Student: How does a helical minibinder grip a sheet where a few greasy side chains lie among lysines and arginines? The target is a putative beta-lactamase-inhibitor-like PepSY-like domain-containing protein from Cytophaga.

Target sequence: MKKLSILFLVMSTGCVSYAQDIAQKDVPAVVVNAFQQKFPQQSVVEWELKRGLYEAEFEIKNMDHSVYLDSTGKIVKHKQEIAVSDLPSAVTASIQKNFSGYKVDDAKKIEVGNTVRYKVDVEKGAEERKVTFSADGKIEENKMD

Starting binder: SLFEEIVRLGEQVLRVKDPDEEARLFVQFVHLIDEAVEQVQQLERLVQQGQGGQADVQRLQRMLRELEEISPIFSAAVDKMDKND

Predicted structure:
């Protein structure tokens, strides 16, 4: 008997709704309240405890967001998917200079404290790279994917 | 110095196994980086306004190099936070 069959039956009874409510109930109230203050219109949130931080995962206009809060409700990191057109002009210029002929597949804005960085996926043929830029377009990391 | 503390703290974040201690150290690490950046920005404004001497310019140049040198450990610590064990 496969575990998939048992899980399918549980899901067909609407247990998904219970699981989300239970997950939020396991998050400290101070963390949930701090999140709701910053993102008051976000009611569908997946919570995870990850390396001692609370991660909230949600979508805004089909763009993925991940917010990390400490146990006091302080937002430490915010990672969000952004449109390529929303990259700072300095980052776009750096891509054109350093990755001529690459297609930009994905762009993310990463805020840690007051520091902002941009992570961009670029490809050319079979080559894929993950590149991290500062807001002024300086390359801080360049990894083959 | 502040930059030496930042490096030491970043190395601790990368080594630590206890998730509660990791979270606490990471928050402190981020706070110290924010303080260093703020100090650099304040000194940069002072120099640009012509109120700094040669020693202030040399201090600014040193602090900018130190920020660039900590960039790899900052990136590594941030990336570690996203990984599952």
């Amino acid at each position: 008997m496969k575990k998939l069959s048992i899980l399918f039956l549980v899901m067909s009874t609407g247990c998904v709704s219970y699981a989300q409510d239970i997950a939020q109930k396991d998050v400290p109230a101070v963390v949930v309240n701090a999140f709701q203050q910053k993102f008051p219109q976000q009611s569908v949130v997946e919570w995870e405890l990850k390396r001692g931080l609370y991660e909230a995962e949600f979508e805004i206009k089909n763009m993925d967001h991940s917010v990390y809060l400490d146990s006091t409700g302080k937002i430490v990191k915010h990672k969000q998917e952004i449109a390529v057109s929303d990259l700072p002009s300095a980052v776009t210029a750096s891509i054109q200079k350093n990755f001529s002929g690459y297609k930009v597949d994905d762009a993310k804005k990463i805020e840690v404290g007051n520091t902002v960085r941009y992570k961009v996926d670029v490809e050319k043929g079979a080559e894929e790279r993950k590149v991290t830029f500062s807001a002024d377009g300086k390359i801080e990391e360049n990894k083959m994917d | 110095s502040l930059f030496e503390e930042i490096v030491r703290l970043g190395e601790q974040v990368l080594r630590v196994k206890d998730p509660d201690e990791e979270a606490r150290l990471f928050v402190q690490f981020v706070h110290l980086i924010d303080e260093a950046v703020e100090q650099v920005q304040q000194l940069e404004r002072l120099v640009q306004q012509g109120q700094g001497g040669q020693a202030d310019v040399q201090r600014l140049q040193r602090m900018l190099r130190e920020l660039e040198e900590i960039s790899p450990i900052f990136s590594a610590a941030v990336d570690k936070m996203d990984k599952n064990d």

Tutor: It has to cover nonpolar surface while giving nearby charges partners, here using its second and third helices. Every structure and outcome we discuss is computed, with no assay behind it.

Student: What does D20A+D82E do to the binder?

Tutor: It is predicted to be severely damaging. Asp20 only grazes target Gly52, but Asp82, in helix 3, forms salt bridges with target Lys77 and Lys79 and hydrogen bonds with Lys50 and Tyr68. The mutant has no reliable placement. Glutamate keeps the charge, so its extra length may be at fault, though the edits aren't separated.

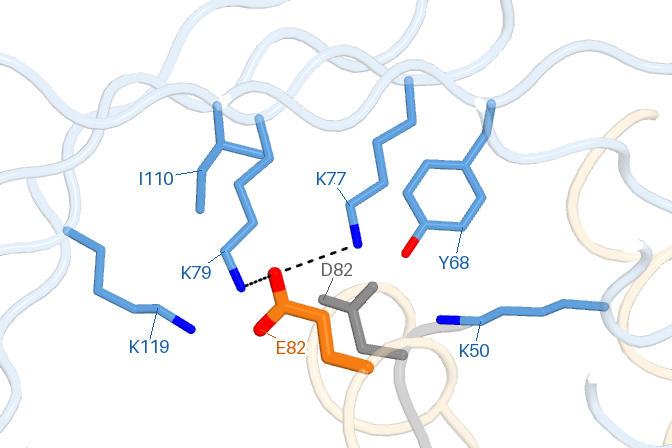
D82E near target Lys50, Tyr68, Lys77 and Lys79, with the old side chain gray, the new one orange and target residues blue. Here and below, any dashes link polar atoms that lie close in one sampled model; only those that persist from model to model count as bonds in the text.

Student: And D82L+K83H?

Tutor: This mutant is predicted to bind far worse, with no dependable complex. Leucine cannot replace Asp82's salt bridges. Lys83, in the tail, bonds to target Arg51 through its backbone, which histidine could also do, so I suspect the lost carboxylate.

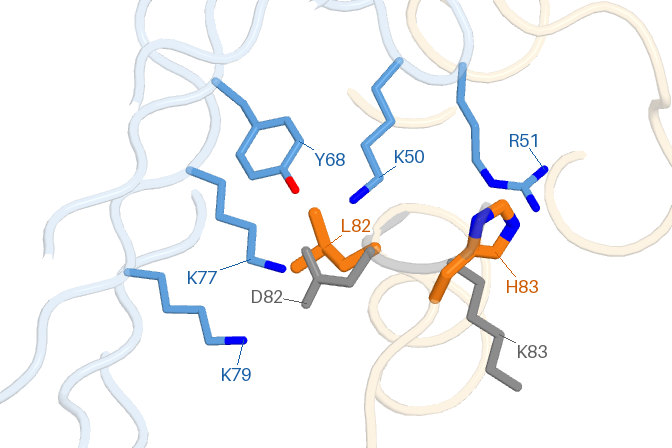
D82L+K83H laid onto the earlier pose, near target Lys50, Arg51, Tyr68, Lys77 and Lys79.

Student: What about A23E+F74L+V78L?

Tutor: It is a much poorer predicted binder, and its position is uncertain. Ala23 in helix 2 nestles against target Gly52 and Leu53, where glutamate may not fit. In helix 3, Phe74 covers target Val112, Thr115 and Arg117, while Val78 meets Lys77 and Val112. The leucines may upset that fit too.

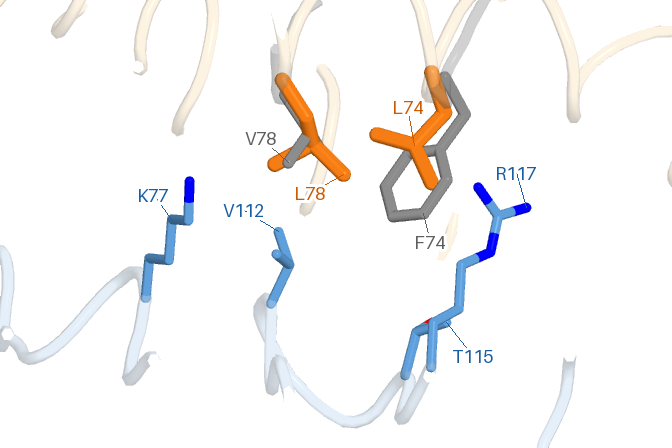
V78L and F74L laid onto the earlier pose, near target Lys77, Val112, Thr115 and Arg117.

Student: How does F26T+D79Q+K83R fare?

Tutor: It is expected to reduce affinity sharply, leaving no trustworthy pose. Threonine is much smaller than Phe26, which rests on target Val76 and Val112. Glutamine lacks the charge that pairs Asp79 with target Lys119 and Lys143. Either loss could outweigh the conservative swap at 83.

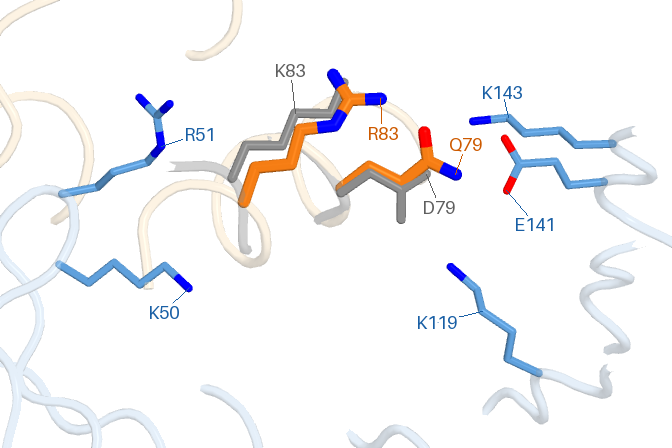
D79Q and K83R laid onto the earlier pose, near target Lys50, Arg51, Lys119, Glu141 and Lys143.

Student: And E22R+V30I, in helix 2?

Tutor: The pair is predicted to be very damaging, and the docking becomes unreliable. Glu22 forms a salt bridge with target Arg51, so arginine could turn attraction into repulsion. Isoleucine might also crowd target Val112, which Val30 already touches.

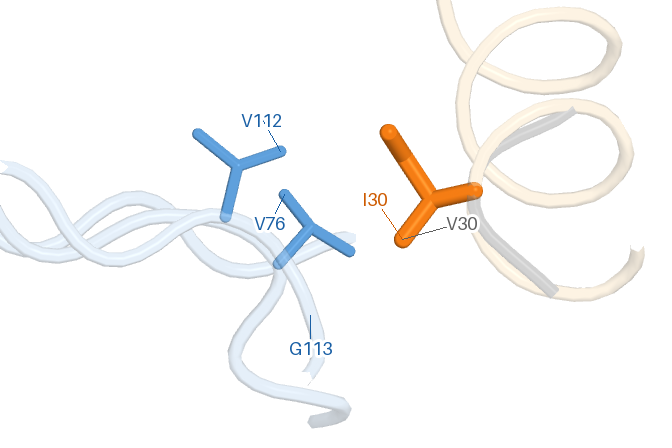
V30I near target Val76, Val112 and Gly113.

Student: What happens with I33T+S71A+F74L?

Tutor: Predicted binding is far worse, without a credible arrangement. Ile33 and Ser71 only skim target Thr115 and Glu140, respectively. That points toward losing Phe74's broad ring, although F74L never appears alone.

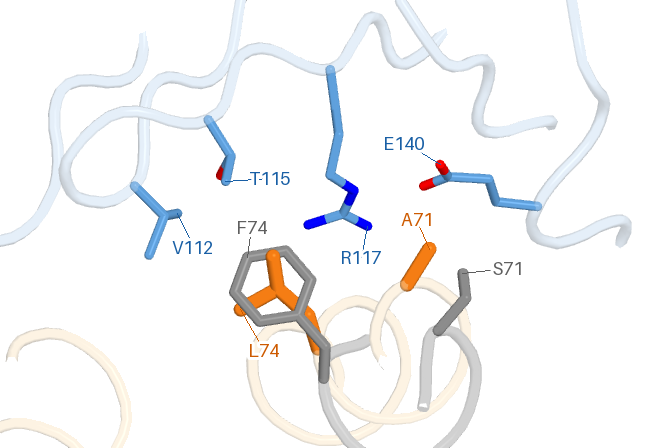
F74L and S71A near target Val112, Thr115, Arg117 and Glu140.

Student: And P19Y+K83Q?

Tutor: This is a better predicted binder and becomes the best design so far. Tyr19, early in helix 2, lies against target Arg51 as proline did, perhaps offering more surface. Gln83 gives up the backbone bond to Arg51, but also removes a positive charge beside basic residues. Binder Glu22 and Lys80 stop packing against Arg51, and Asp82 loses its bond to target Tyr68, so the contacts alone don't explain the gain.

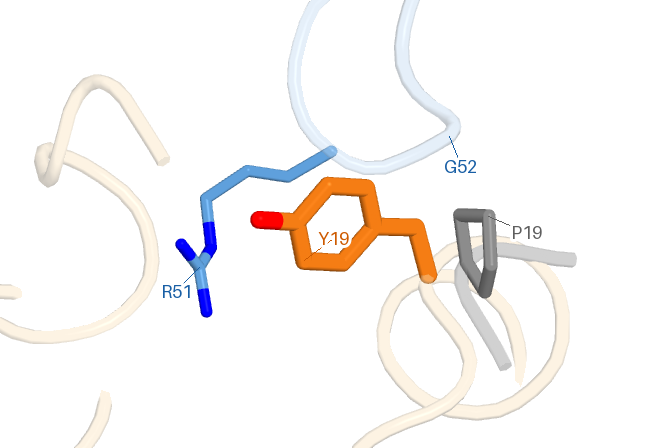
P19Y near target Arg51 and Gly52.

Student: Building on that, what about Y19D+D34N+Q83D?

Tutor: It is expected to reduce affinity greatly, and no convincing complex emerges. The ring beside target Arg51 disappears. Asp34, which touches target Gly113 and bonds to Asn114's backbone, loses its charge, while the lightly engaged position 83 gains one. Apparently, adding acids near Arg51 is no guarantee.

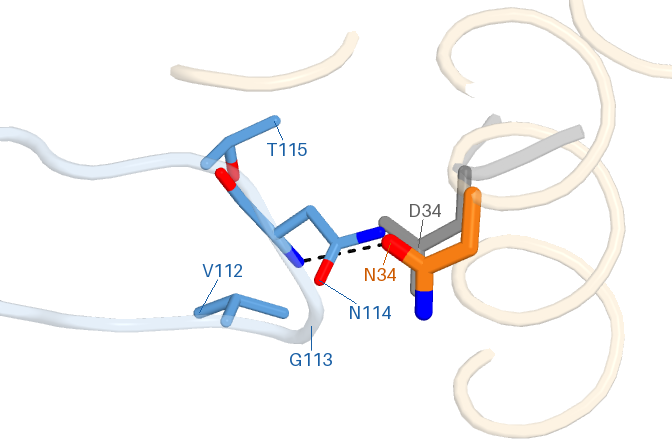
D34N near target Val112, Gly113, Asn114 and Thr115.

Student: And H31Y+D82Q?

Tutor: That mutant is a far poorer predicted binder, with no secure placement. His31 merely brushes target Lys74, whereas Asp82 here pairs with target Lys77. Glutamine cannot supply that charge, though tyrosine's bulk might contribute.

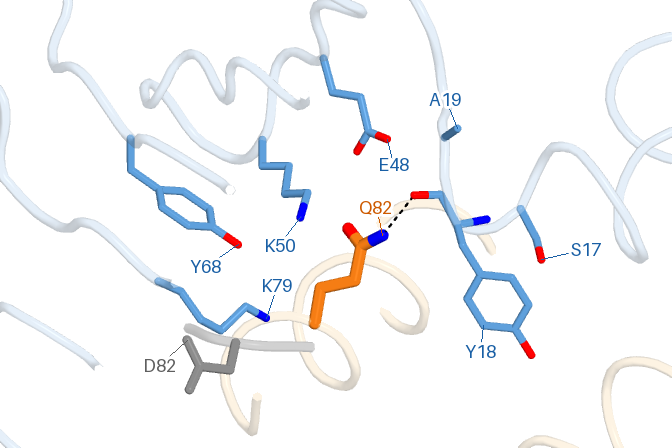
D82Q near target Lys50, Tyr68 and Lys79.

Student: What does I33M+I73V+V78D do?

Tutor: It is predicted to be advantageous, making this the best design so far. Val78 touched target Val112; Asp78 instead forms salt bridges with target Lys77 and Arg117, plus a backbone hydrogen bond with Lys77. Met33 still only skims target Thr115, and position 73 has no steady contact either way, so the aspartate is the likeliest cause. Binder Ser75 also gains a bond to target Glu141, and Glu22 and Lys80 settle against Arg51 again.

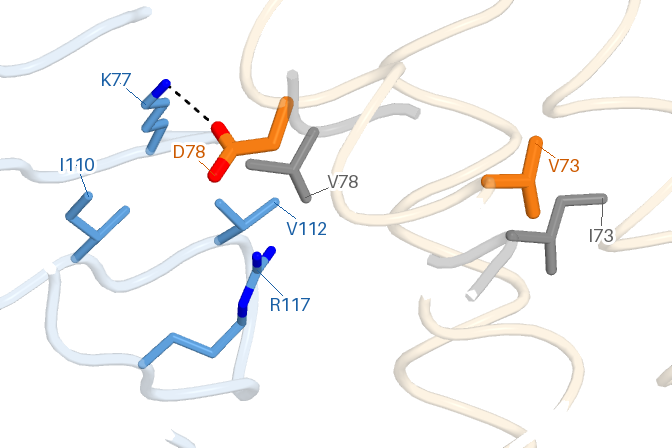
V78D and I73V near target Lys77, Ile110, Val112 and Arg117.

Student: From there, how about R15A+S71R?

Tutor: It is predicted to be tolerated, without improvement, so it isn't kept. Position 15, in helix 1, has no lasting target contact. Arg71 reaches further than serine, touching target Lys138 and forming a salt bridge with Glu140. Exposure to water may make that pairing worth little.

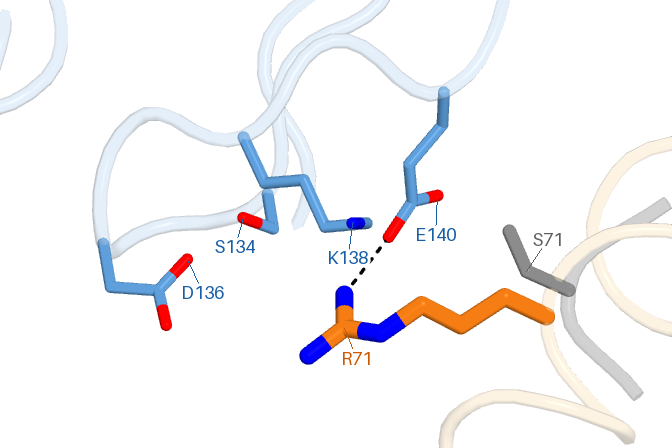
S71R near target Ser134, Asp136, Lys138 and Glu140.

Student: And H31W+F74V?

Tutor: It is predicted to bind much worse, with no reliable pose. Tryptophan adds bulk where His31 grazes target Lys74. Valine probably cannot span target Val112, Thr115 and Arg117 as Phe74 does, though either edit could be responsible.

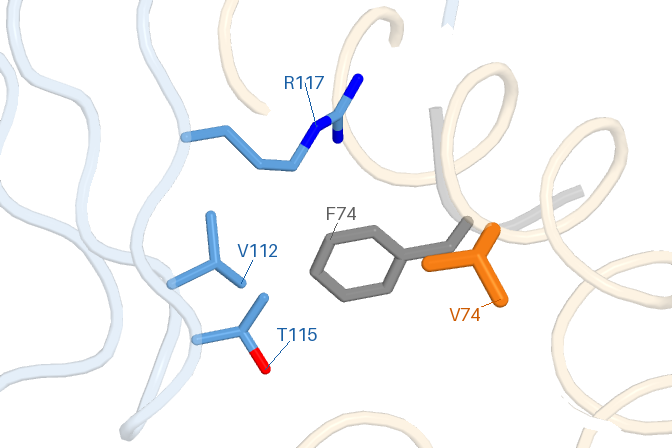
F74V laid onto the earlier pose, near target Val112, Thr115 and Arg117.

Student: What about V16A+E68D+S71R?

Tutor: Expected affinity stays about level. Loop position 16 makes no regular contact. Arg71 again pairs with target Glu140, while shortening Glu68 gives up its salt bridge with target Lys138. Binder Glu22 and Met81 lose packing against target Arg51, with little apparent net cost.

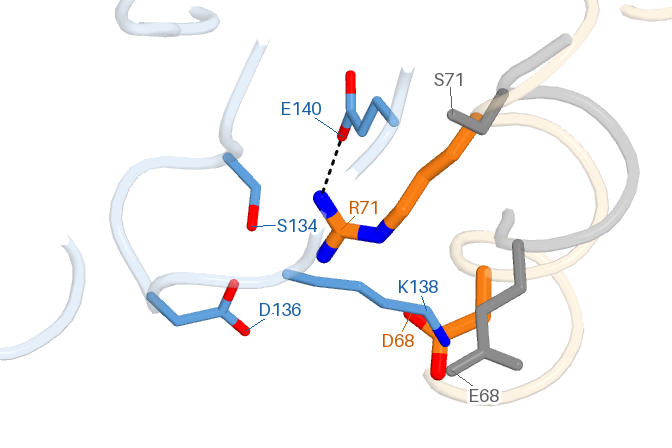
S71R and E68D near target Ser134, Asp136, Lys138 and Glu140.

Student: And E11Q+E68D?

Tutor: These edits are predicted to be neutral. Position 11 stays off the interface, and this time Asp68 keeps the bridge to target Lys138. Similar outcomes with and without that bridge suggest it is secondary.

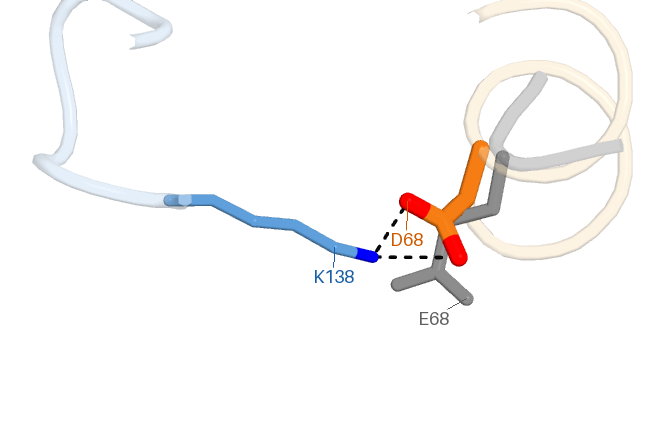
E68D near target Lys138.

Student: How does S75L+N84P fare?

Tutor: It is predicted to bind about as well as the best design so far. Leu75 trades serine's hydrogen bonds with target Arg117 and Glu141 for packing against Arg117 and Glu140. Asn84 only brushes the target, whereas Pro84 and neighboring Asp85 make backbone-mediated bonds with target Arg51. Binder Asp78 loses its Arg117 bridge and its backbone bond with Lys77, so gains and losses may cancel.

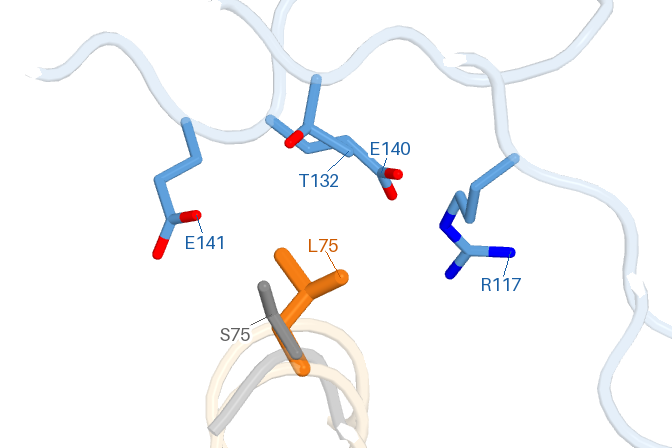
S75L near target Arg117, Thr132, Glu140 and Glu141.

Student: And Q54A+A77V?

Tutor: Predicted binding is essentially unchanged. Neither of these helix 3 positions steadily touches the target, before or after. Contacts shift elsewhere, with binder Phe26 reaching target Leu53 and Ser75 releasing Glu141, to no evident benefit.

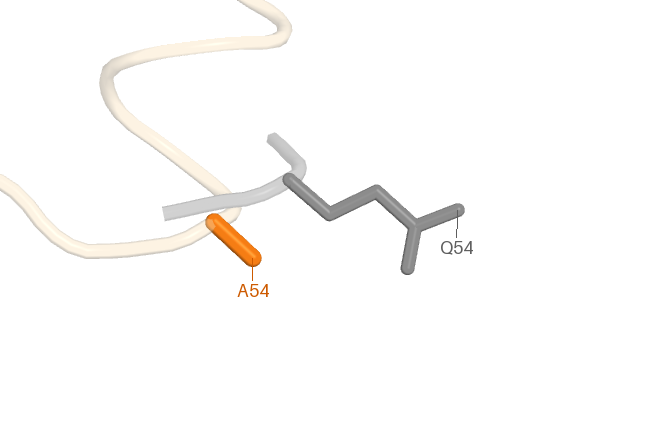
Q54A, with no target residue close enough to draw.

Student: What about Q58A+N84P?

Tutor: It is predicted to be tolerated, again without a gain. Position 58 stays clear of the target. Pro84 leans on target Tyr18 and bonds to Arg51 through the backbone, perhaps offsetting the packing that binder Glu22 and Met81 lose against Arg51.

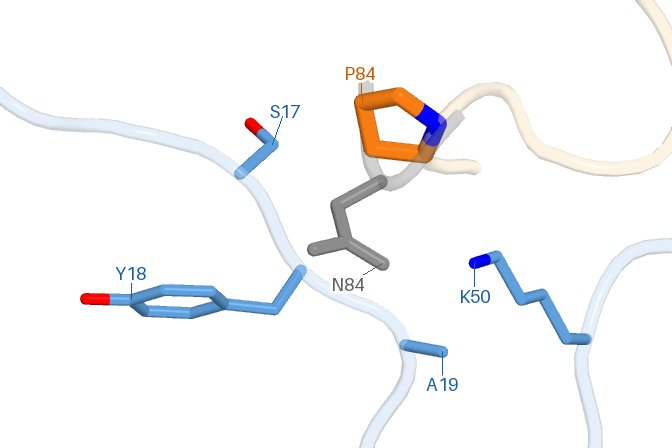
N84P near target Ser17, Tyr18, Ala19 and Lys50.

Student: Which design is best overall?

Tutor: The one carrying P19Y+I33M+I73V+V78D+K83Q. It is predicted to bind far better than the start, with a confidently modelled interface.

Final binder: SLFEEIVRLGEQVLRVKDYDEEARLFVQFVHLMDEAVEQVQQLERLVQQGQGGQADVQRLQRMLRELEEISPVFSAADDKMDQND

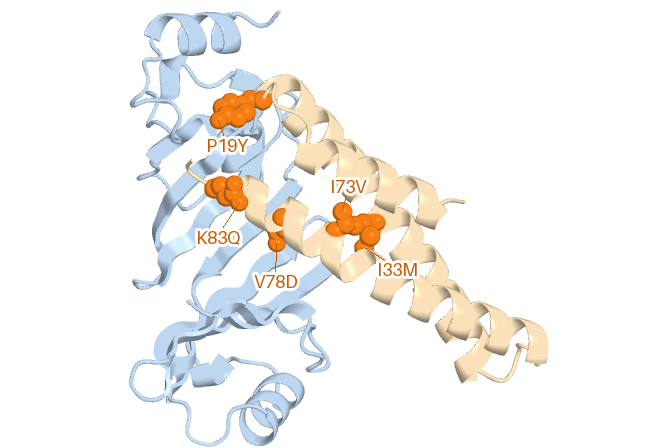
The final complex, with the target pale blue, the binder pale orange and side chains that differ from the start as orange spheres.

Student: So what does this target want?

Tutor: The predictions favor nonpolar cover with acids beside it. Binder Phe26, Val30 and Phe74 cover the patch around target Val76 and Val112, while small Ala23 and Met81 meet Leu53. Aspartates at binder positions 78, 79 and 82 answer target Lys77, Lys79, Arg117, Lys119 and Lys143. Binder Tyr19 and Glu22 flank target Arg51, and Asp34 holds the loop at Asn114. Binder positions 68, 71, 75 and 84 appear more forgiving.

Since the edits come in groups, individual roles remain inferences. Still, the predictions argue against shrinking Phe26 or Phe74, lengthening or neutralizing Asp82, crowding position 23, or placing a positive charge at 22.